# Mutations in a minibinder against the BetR N-terminal domain

The target was the BetR N-terminal domain-containing protein from Bifidobacterium: MNYLSLNKLAVSNIRALLGARRESIEALAGATKIPLSTLKRRLLNKSPFTLEEIEQIAKHFAVAASDLISPSIAIPALAEGKVA

The starting design was an 88-residue helical minibinder: GAKARAKLYRRAGIQMNKQIVAFKKKELKKAKADKDADPDEIKMAKADLKFFQNQLEFFQNAPLEEVAKYAGRHSENMEVLVAQLLAQ

A model of the two together, with the target as the first chain:
Amino acid sequence: MNYLSLNKLAVSNIRALLGARRESIEALAGATKIPLSTLKRRLLNKSPFTLEEIEQIAKHFAVAASDLISPSIAIPALAEGKVA
Amino acid sequence: GAKARAKLYRRAGIQMNKQIVAFKKKELKKAKADKDADPDEIKMAKADLKFFQNQLEFFQNAPLEEVAKYAGRHSENMEVLVAQLLAQ
């Protein structure tokens, strides 16, 4: 699987984490120090995340960076958190 | 050690950024051919391409010591992710 496919999983997982935590994109940008405009482009699949960005986002959500590029069932909070 | 970690990041950085550059080149070509394309999006796509081309050049050509400094800015748990990228 190439990086662009893994990046699409990351976008999907990050959007799901934001929704589950009721966190805004603006709050994520501030917490990770990723410029808001850059983060918006990442989340629209216009530009892929860097390794640095993936690491900072994973730290923010307290998940392993490798979990962000995995199917959502590999992140237990996402698999269970749709109801909660 | 630090030298092995740097070599891991170099291999992954090259692989990853080659794929990104190829994608961005293709997307930019499509945007330039689209008469309805937003000029600001073309400008941003050019900036994206330049950024990832610079990343690719860094991983391809930087002294191993500089790649080691780059790798050292990442926590050790990032090696799991980097290894997964190379296993593809």
């Amino acid at each position: 699987m190439n990086y662009l496919s893994l990046n699409k999983l990351a976008v999907s997982n990050i959007r799901a984490l934001l929704g589950a935590r009721r966190e805004s994109i603006e709050a994520l940008a501030g917490a990770t120090k990723i410029p808001l405009s850059t983060l918006k482009r990442r989340l629209l699949n216009k530009s892929p995340f860097t390794l640095e960005e993936i690491e900072q986002i994973a730290k923010h959500f307290a998940v392993a960076a490798s979990d962000l590029i995995s199917p959502s069932i590999a992140i237990p909070a996402l698999a269970e958190g749709k109801v909660a | 050690g630090a030298k092995a970690r740097a070599k891991l990041y170099r291999r992954a950085g090259i692989q990853m950024n080659k794929q990104i550059v190829a994608f961005k080149k293709k997307e930019l070509k499509k945007a330039k051919a689209d008469k309805d394309a937003d000029p600001d999006e073309i400008k941003m796509a050019k900036a994206d391409l330049k950024f990832f081309q610079n990343q690719l050049e860094f991983f391809q050509n930087a002294p191993l010591e500089e790649v080691a400094k780059y790798a050292g800015r990442h926590s050790e748990n990032m090696e799991v992710l980097v290894a997964q990228l190379l296993a593809q």

The target site combined nonpolar side chains (Tyr3, Leu4, Pro48, Leu51, Ile69) with basic Arg41 and Lys46 and acidic Glu52 and Glu55. Binder helix 1 lay against the target's N-terminus and the loop around Pro48, helix 2 faced Arg41 and Thr50, and helix 3 ran across Leu51 toward Ile69.

All structures and outcomes were computed, with a prediction rather than an assay deciding each verdict. Each variant was compared with the template, the best design so far, and only improvements were carried forward. Mutations always refer to binder residues.

## Helices 1 and 2, from target Tyr3 to Leu51

The p.Lys24Asn variant was predicted to bind the target better. In helix 1, Lys24 had hydrogen-bonded to the backbone of target Lys46 but sat near the like charge of Arg41. Neutral Asn24 bonded to target Ser47 instead, and binder Asp48 gained a salt bridge to Arg42. Relief of charge repulsion plausibly contributed, and this variant became the template.

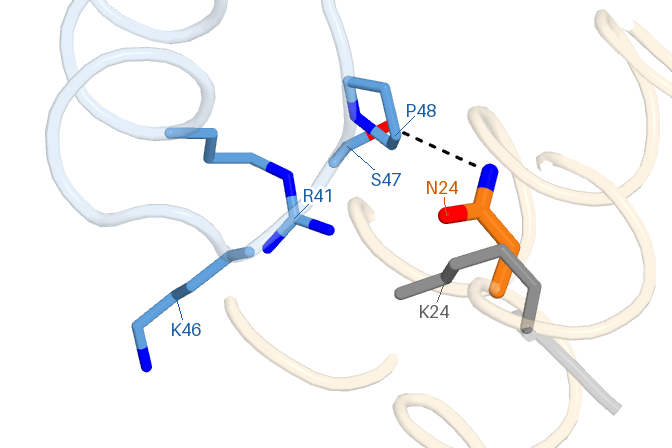
The p.Lys24Asn mutation beside target Arg41, Lys46 and Ser47, with the old side chain gray, the new one orange and target residues blue. Throughout, dashed lines are the polar contacts of just the one model drawn; a bond that most other predictions lack is treated as absent in the text.

The modelled interaction between the target and the p.Met44Glu variant was essentially unaffected. Both side chains rested against target Arg41 from helix 2. Although opposite in charge to the arginine, the glutamate formed no salt bridge.

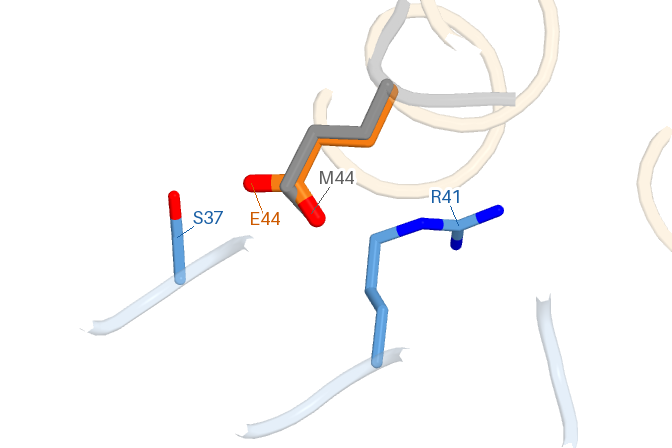
The p.Met44Glu mutation with target Ser37 and Arg41.

The predicted consequence of p.Gln19Glu was preserved binding. Like glutamine, the similarly shaped glutamate in helix 1 touched target Asn2 and hydrogen-bonded to the Tyr3 backbone, so the added charge apparently mattered little.

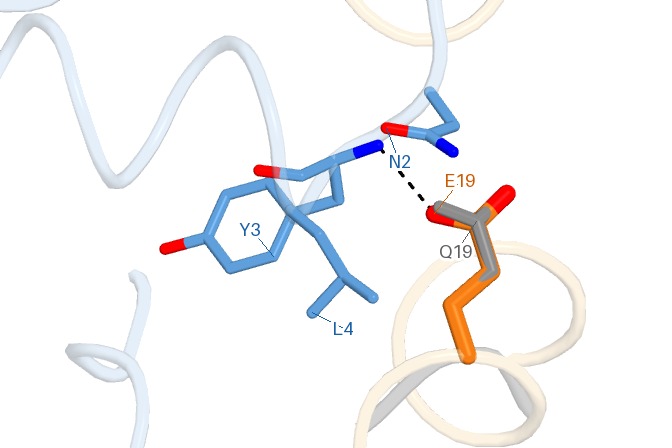
The p.Gln19Glu mutation with target Asn2, Tyr3 and Leu4.

The p.Phe23His variant seemed, by computation, to bind about as strongly as the template. The helix 1 phenylalanine had contacted target Leu4, Lys46 and Pro48. Histidine kept Leu4 and Pro48 and hydrogen-bonded to the backbone of Asn45 and Lys46, perhaps offsetting its smaller nonpolar surface.

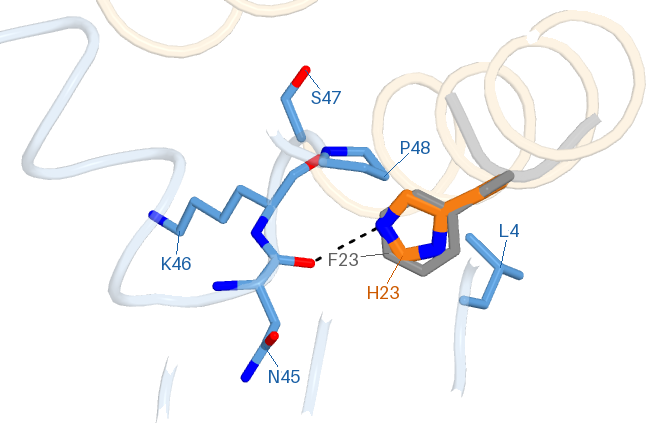
The p.Phe23His mutation with target Leu4, Asn45, Lys46 and Pro48.

The p.Met16Tyr mutation diminished predicted affinity. Met16, in helix 1, had nestled against target Tyr3, Thr50 and Leu51. Tyrosine lost Thr50, and binder Phe23 lost contact with Lys46. A rigid ring probably fitted this spot less well than a flexible chain.

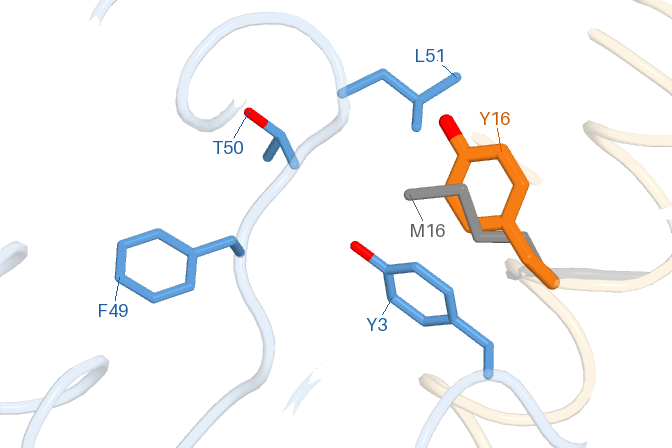
The p.Met16Tyr mutation with target Tyr3, Thr50 and Leu51.

Taken alone, the p.Phe23Tyr variant was expected to bind about as tightly as the template. Tyrosine retained target Leu4 and Pro48, exchanged Lys46 for Asn45, and hydrogen-bonded to the Asn45 backbone. All three rings tried here reached Leu4 and Pro48, suggesting that this packing mattered more than added hydrogen bonds.

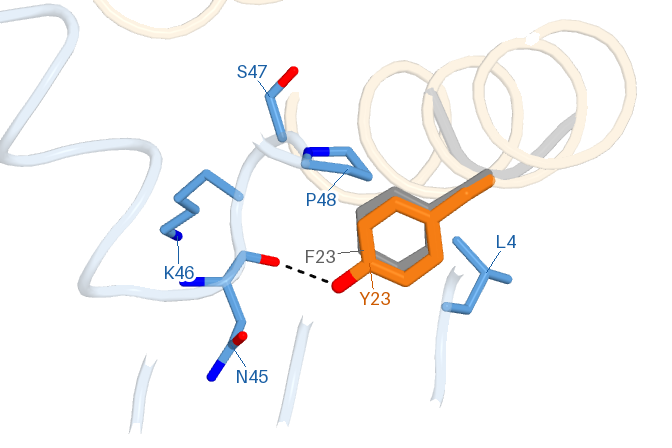
The p.Phe23Tyr mutation with target Leu4, Asn45 and Pro48.

## Around target Leu51 and Lys46

The p.Tyr70Thr variant was predicted to bind about as well as the template. Tyr70, in helix 3, had bonded to target Glu52 in the starting design but only grazed Leu51 in the template. Threonine merely brushed Glu52, so there was probably little to lose.

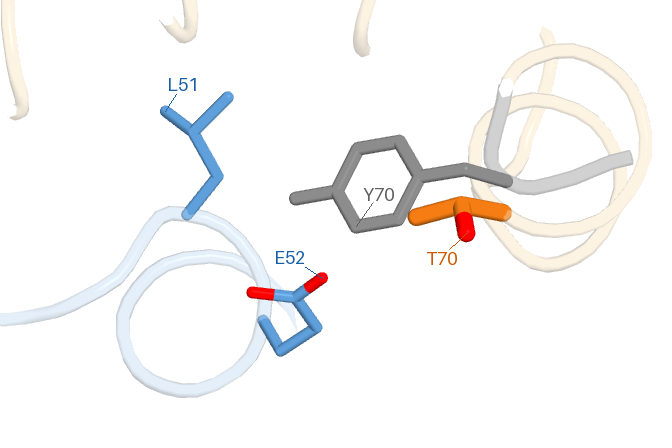
The p.Tyr70Thr mutation with target Leu51 and Glu52.

For the p.Glu41Asn variant, the computed interaction hardly changed. Glu41, in helix 2, had formed salt bridges with target Arg41 and Lys46, whereas asparagine offered a hydrogen bond to Arg41. Ion pairs exposed to water often contribute little, which might explain the tolerance.

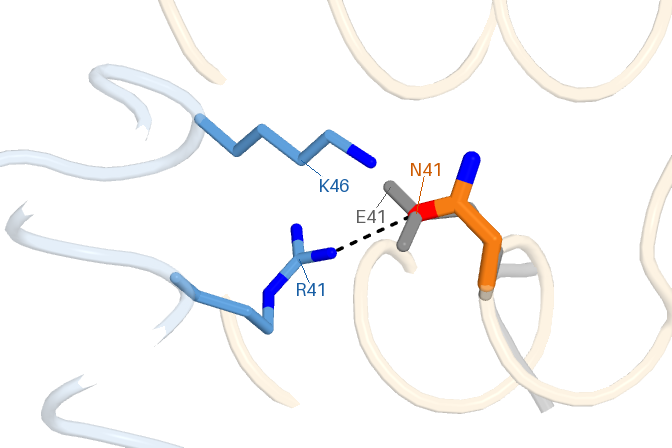
The p.Glu41Asn mutation with target Arg41 and Lys46.

The p.Met78Trp mutation preserved predicted binding. From helix 3, tryptophan kept methionine's contact with target Leu51 but not with Glu55, and binder Ser75 lost its hydrogen bonds to Glu55. New helix 1 contacts with target Met1, Asn45 and Lys46 may have compensated.

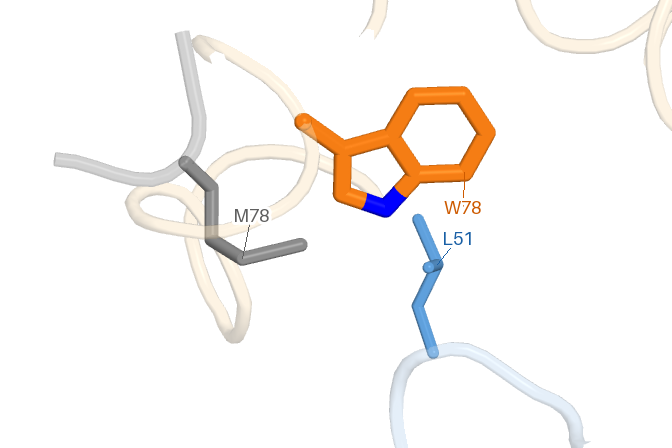
The p.Met78Trp mutation with target Leu51, the old binder laid onto the new pose.

In the model, the p.Glu27Gln variant seemed to bind about as strongly as the template. The helix 1 glutamate had only skimmed target Lys46, and glutamine skimmed Asn45 and Lys46. The charge was probably too loosely engaged to matter.

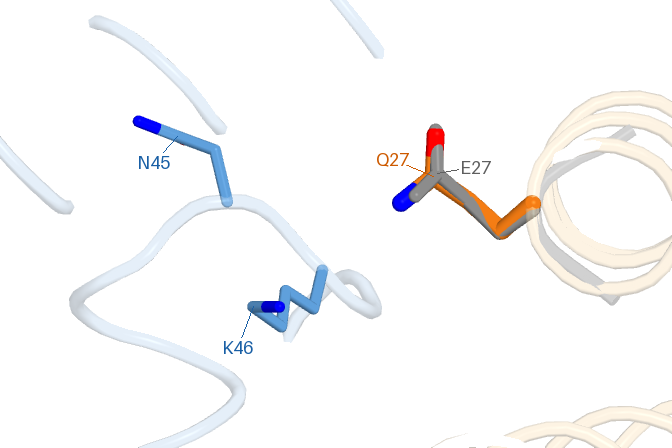
The p.Glu27Gln mutation with target Asn45 and Lys46.

## Helix 1 and the surface around target Tyr3

The p.Ile20Arg mutation reduced predicted affinity. Ile20 had packed against target Tyr3 and Pro48. The variant adopted a different pose, with arginine touching target Ala20 and hydrogen-bonding to its backbone. The original nonpolar patch probably could not accommodate a long, charged side chain.

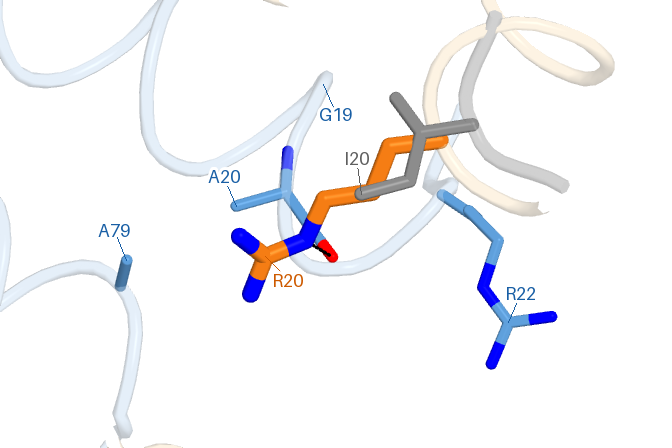
The p.Ile20Arg mutation with target Gly19, Ala20 and Arg22, the old binder laid onto the new pose.

Taken alone, the p.Met16Arg variant was expected to bind less tightly than the template. Again the pose changed: instead of contacting target Tyr3, Thr50 and Leu51, arginine formed a salt bridge with Glu80 while lying near the like charge of Arg22. Together with the tyrosine result, this suggested that position 16 suited a flexible, nonpolar residue.

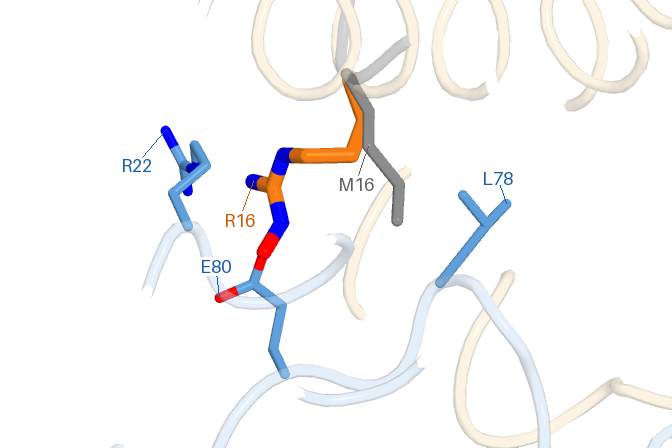
The p.Met16Arg mutation with target Arg22, Leu78 and Glu80, the old binder laid onto the new pose.

## The binder's C-terminal region and helix 2

The p.Gln88Leu variant was predicted to bind about as well as the template. Terminal Gln88 had touched target Met1 and shared a backbone hydrogen bond with it, whereas leucine made no lasting contact. Chain ends are often mobile, so this link was probably weak.

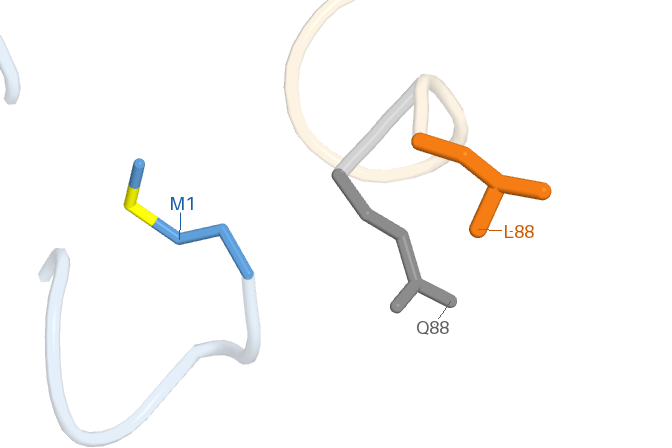
The p.Gln88Leu mutation with target Met1.

The modelled interaction with the p.Met44Tyr variant was largely unaffected. Tyrosine retained the contact from helix 2 to target Arg41 and also reached Ser37. Since methionine, glutamate and tyrosine fared alike, this position appeared undemanding.

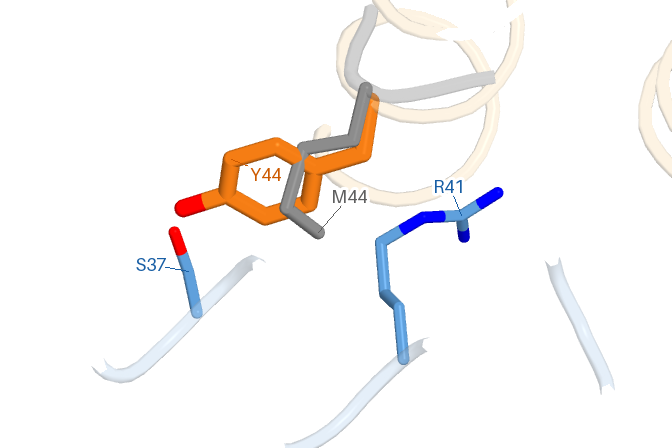
The p.Met44Tyr mutation with target Ser37 and Arg41.

The computed consequence of p.Gln84Met was preserved binding. Late in helix 3, glutamine had leaned on target Ile69, and methionine added Ser66. The more hydrophobic chain may have been too exposed to bring a benefit.

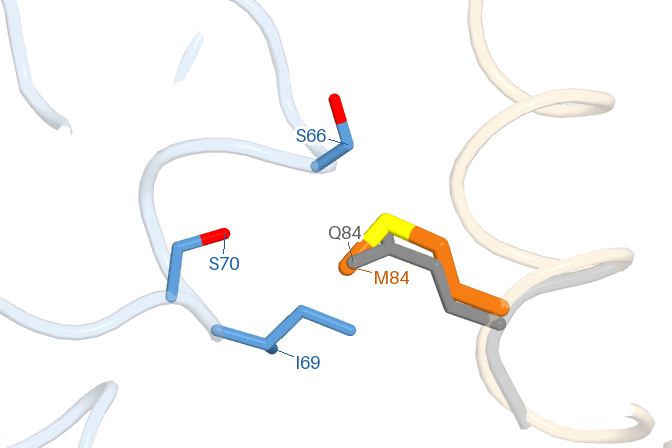
The p.Gln84Met mutation with target Ser66, Ile69 and Ser70.

The p.Asn77Leu variant was predicted to bind more strongly than the template. Asn77, in helix 3, had lacked any stable target contact. Leucine settled among target Leu51, Ile54, Glu55, Ala65 and Ile69, while binder Glu76 gained contacts with Ala64 and Ala65. Filling this largely hydrophobic pocket apparently outweighed the loss of hydrogen bonds from binder Ser75 to Glu55. This variant became the template.

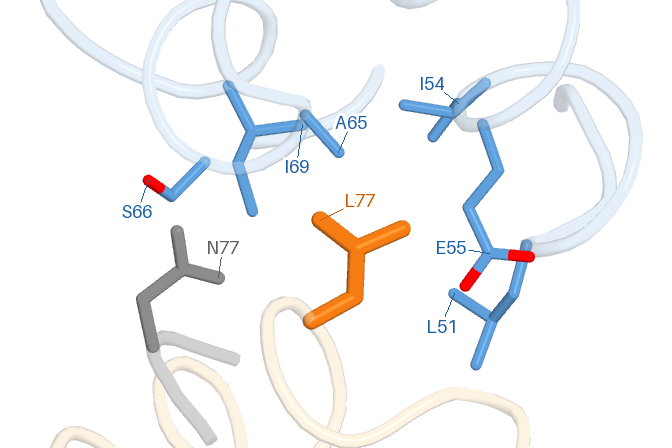
The p.Asn77Leu mutation with target Leu51, Ile54, Glu55, Ala65 and Ile69, the old binder laid onto the new pose.

The p.Glu76Gln mutation seemed to leave predicted affinity intact. Both helix 3 side chains touched target Ala64 and Ala65, and both residues hydrogen-bonded to the Ala65 and Ser66 backbone and the Ser66 side chain. These bonds apparently needed no negative charge.

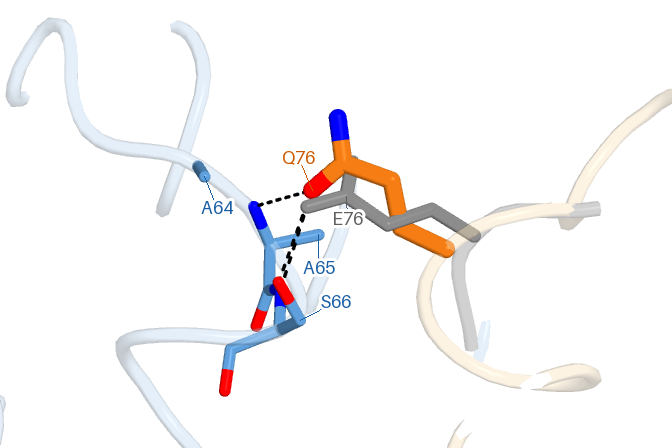
The p.Glu76Gln mutation with target Ala64, Ala65 and Ser66.

Taken alone, the p.Glu41Leu variant was expected to bind about as tightly as the template. Leucine gave up the salt bridge from helix 2 to target Arg41 and scarcely reached that residue. As with asparagine, the ion pair appeared dispensable.

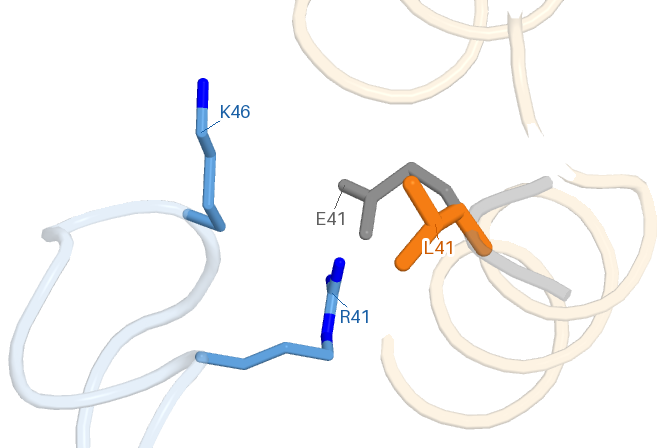
The p.Glu41Leu mutation with target Arg41 and Lys46.

## The assembled interface

The best design, p.Lys24Asn + p.Asn77Leu, had a confidently modelled interface and was predicted to bind far better than the starting design: GAKARAKLYRRAGIQMNKQIVAFNKKELKKAKADKDADPDEIKMAKADLKFFQNQLEFFQNAPLEEVAKYAGRHSELMEVLVAQLLAQ

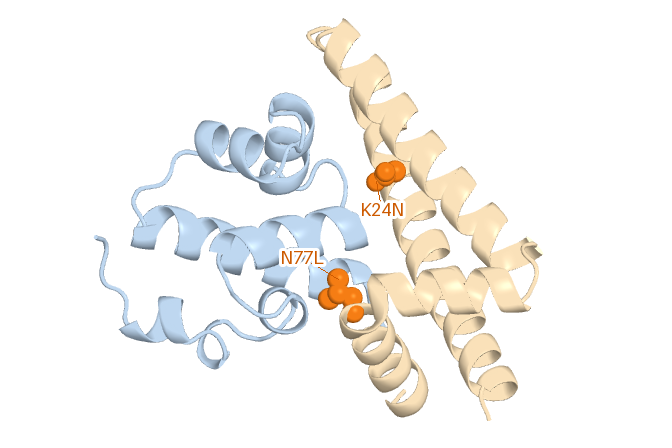
The final complex, with the target pale blue, the binder pale orange and the side chains at positions 24 and 77 as orange spheres.

The predictions favored nonpolar packing at binder positions 16, 20 and 77: flexible methionine against target Tyr3 and Leu51, isoleucine against Tyr3 and Pro48, and leucine in the pocket lined by Leu51, Ile54, Ala65 and Ile69. Near target Arg41 and Ser47, they preferred neutral asparagine to lysine at position 24.

Position 23 accepted each aromatic ring tried, and positions 19 and 76 kept their backbone hydrogen bonds with either glutamine or glutamate. Positions 27, 41, 44, 70, 78, 84 and 88 tolerated the substitutions tested without clear gain. Binder Asp48, which paired with target Arg41 and Arg42, and His74, which bonded to Glu55, were never varied, so their importance remained open. The predictions argued against arginine at position 16 or 20, tyrosine at 16, and a positive charge at 24.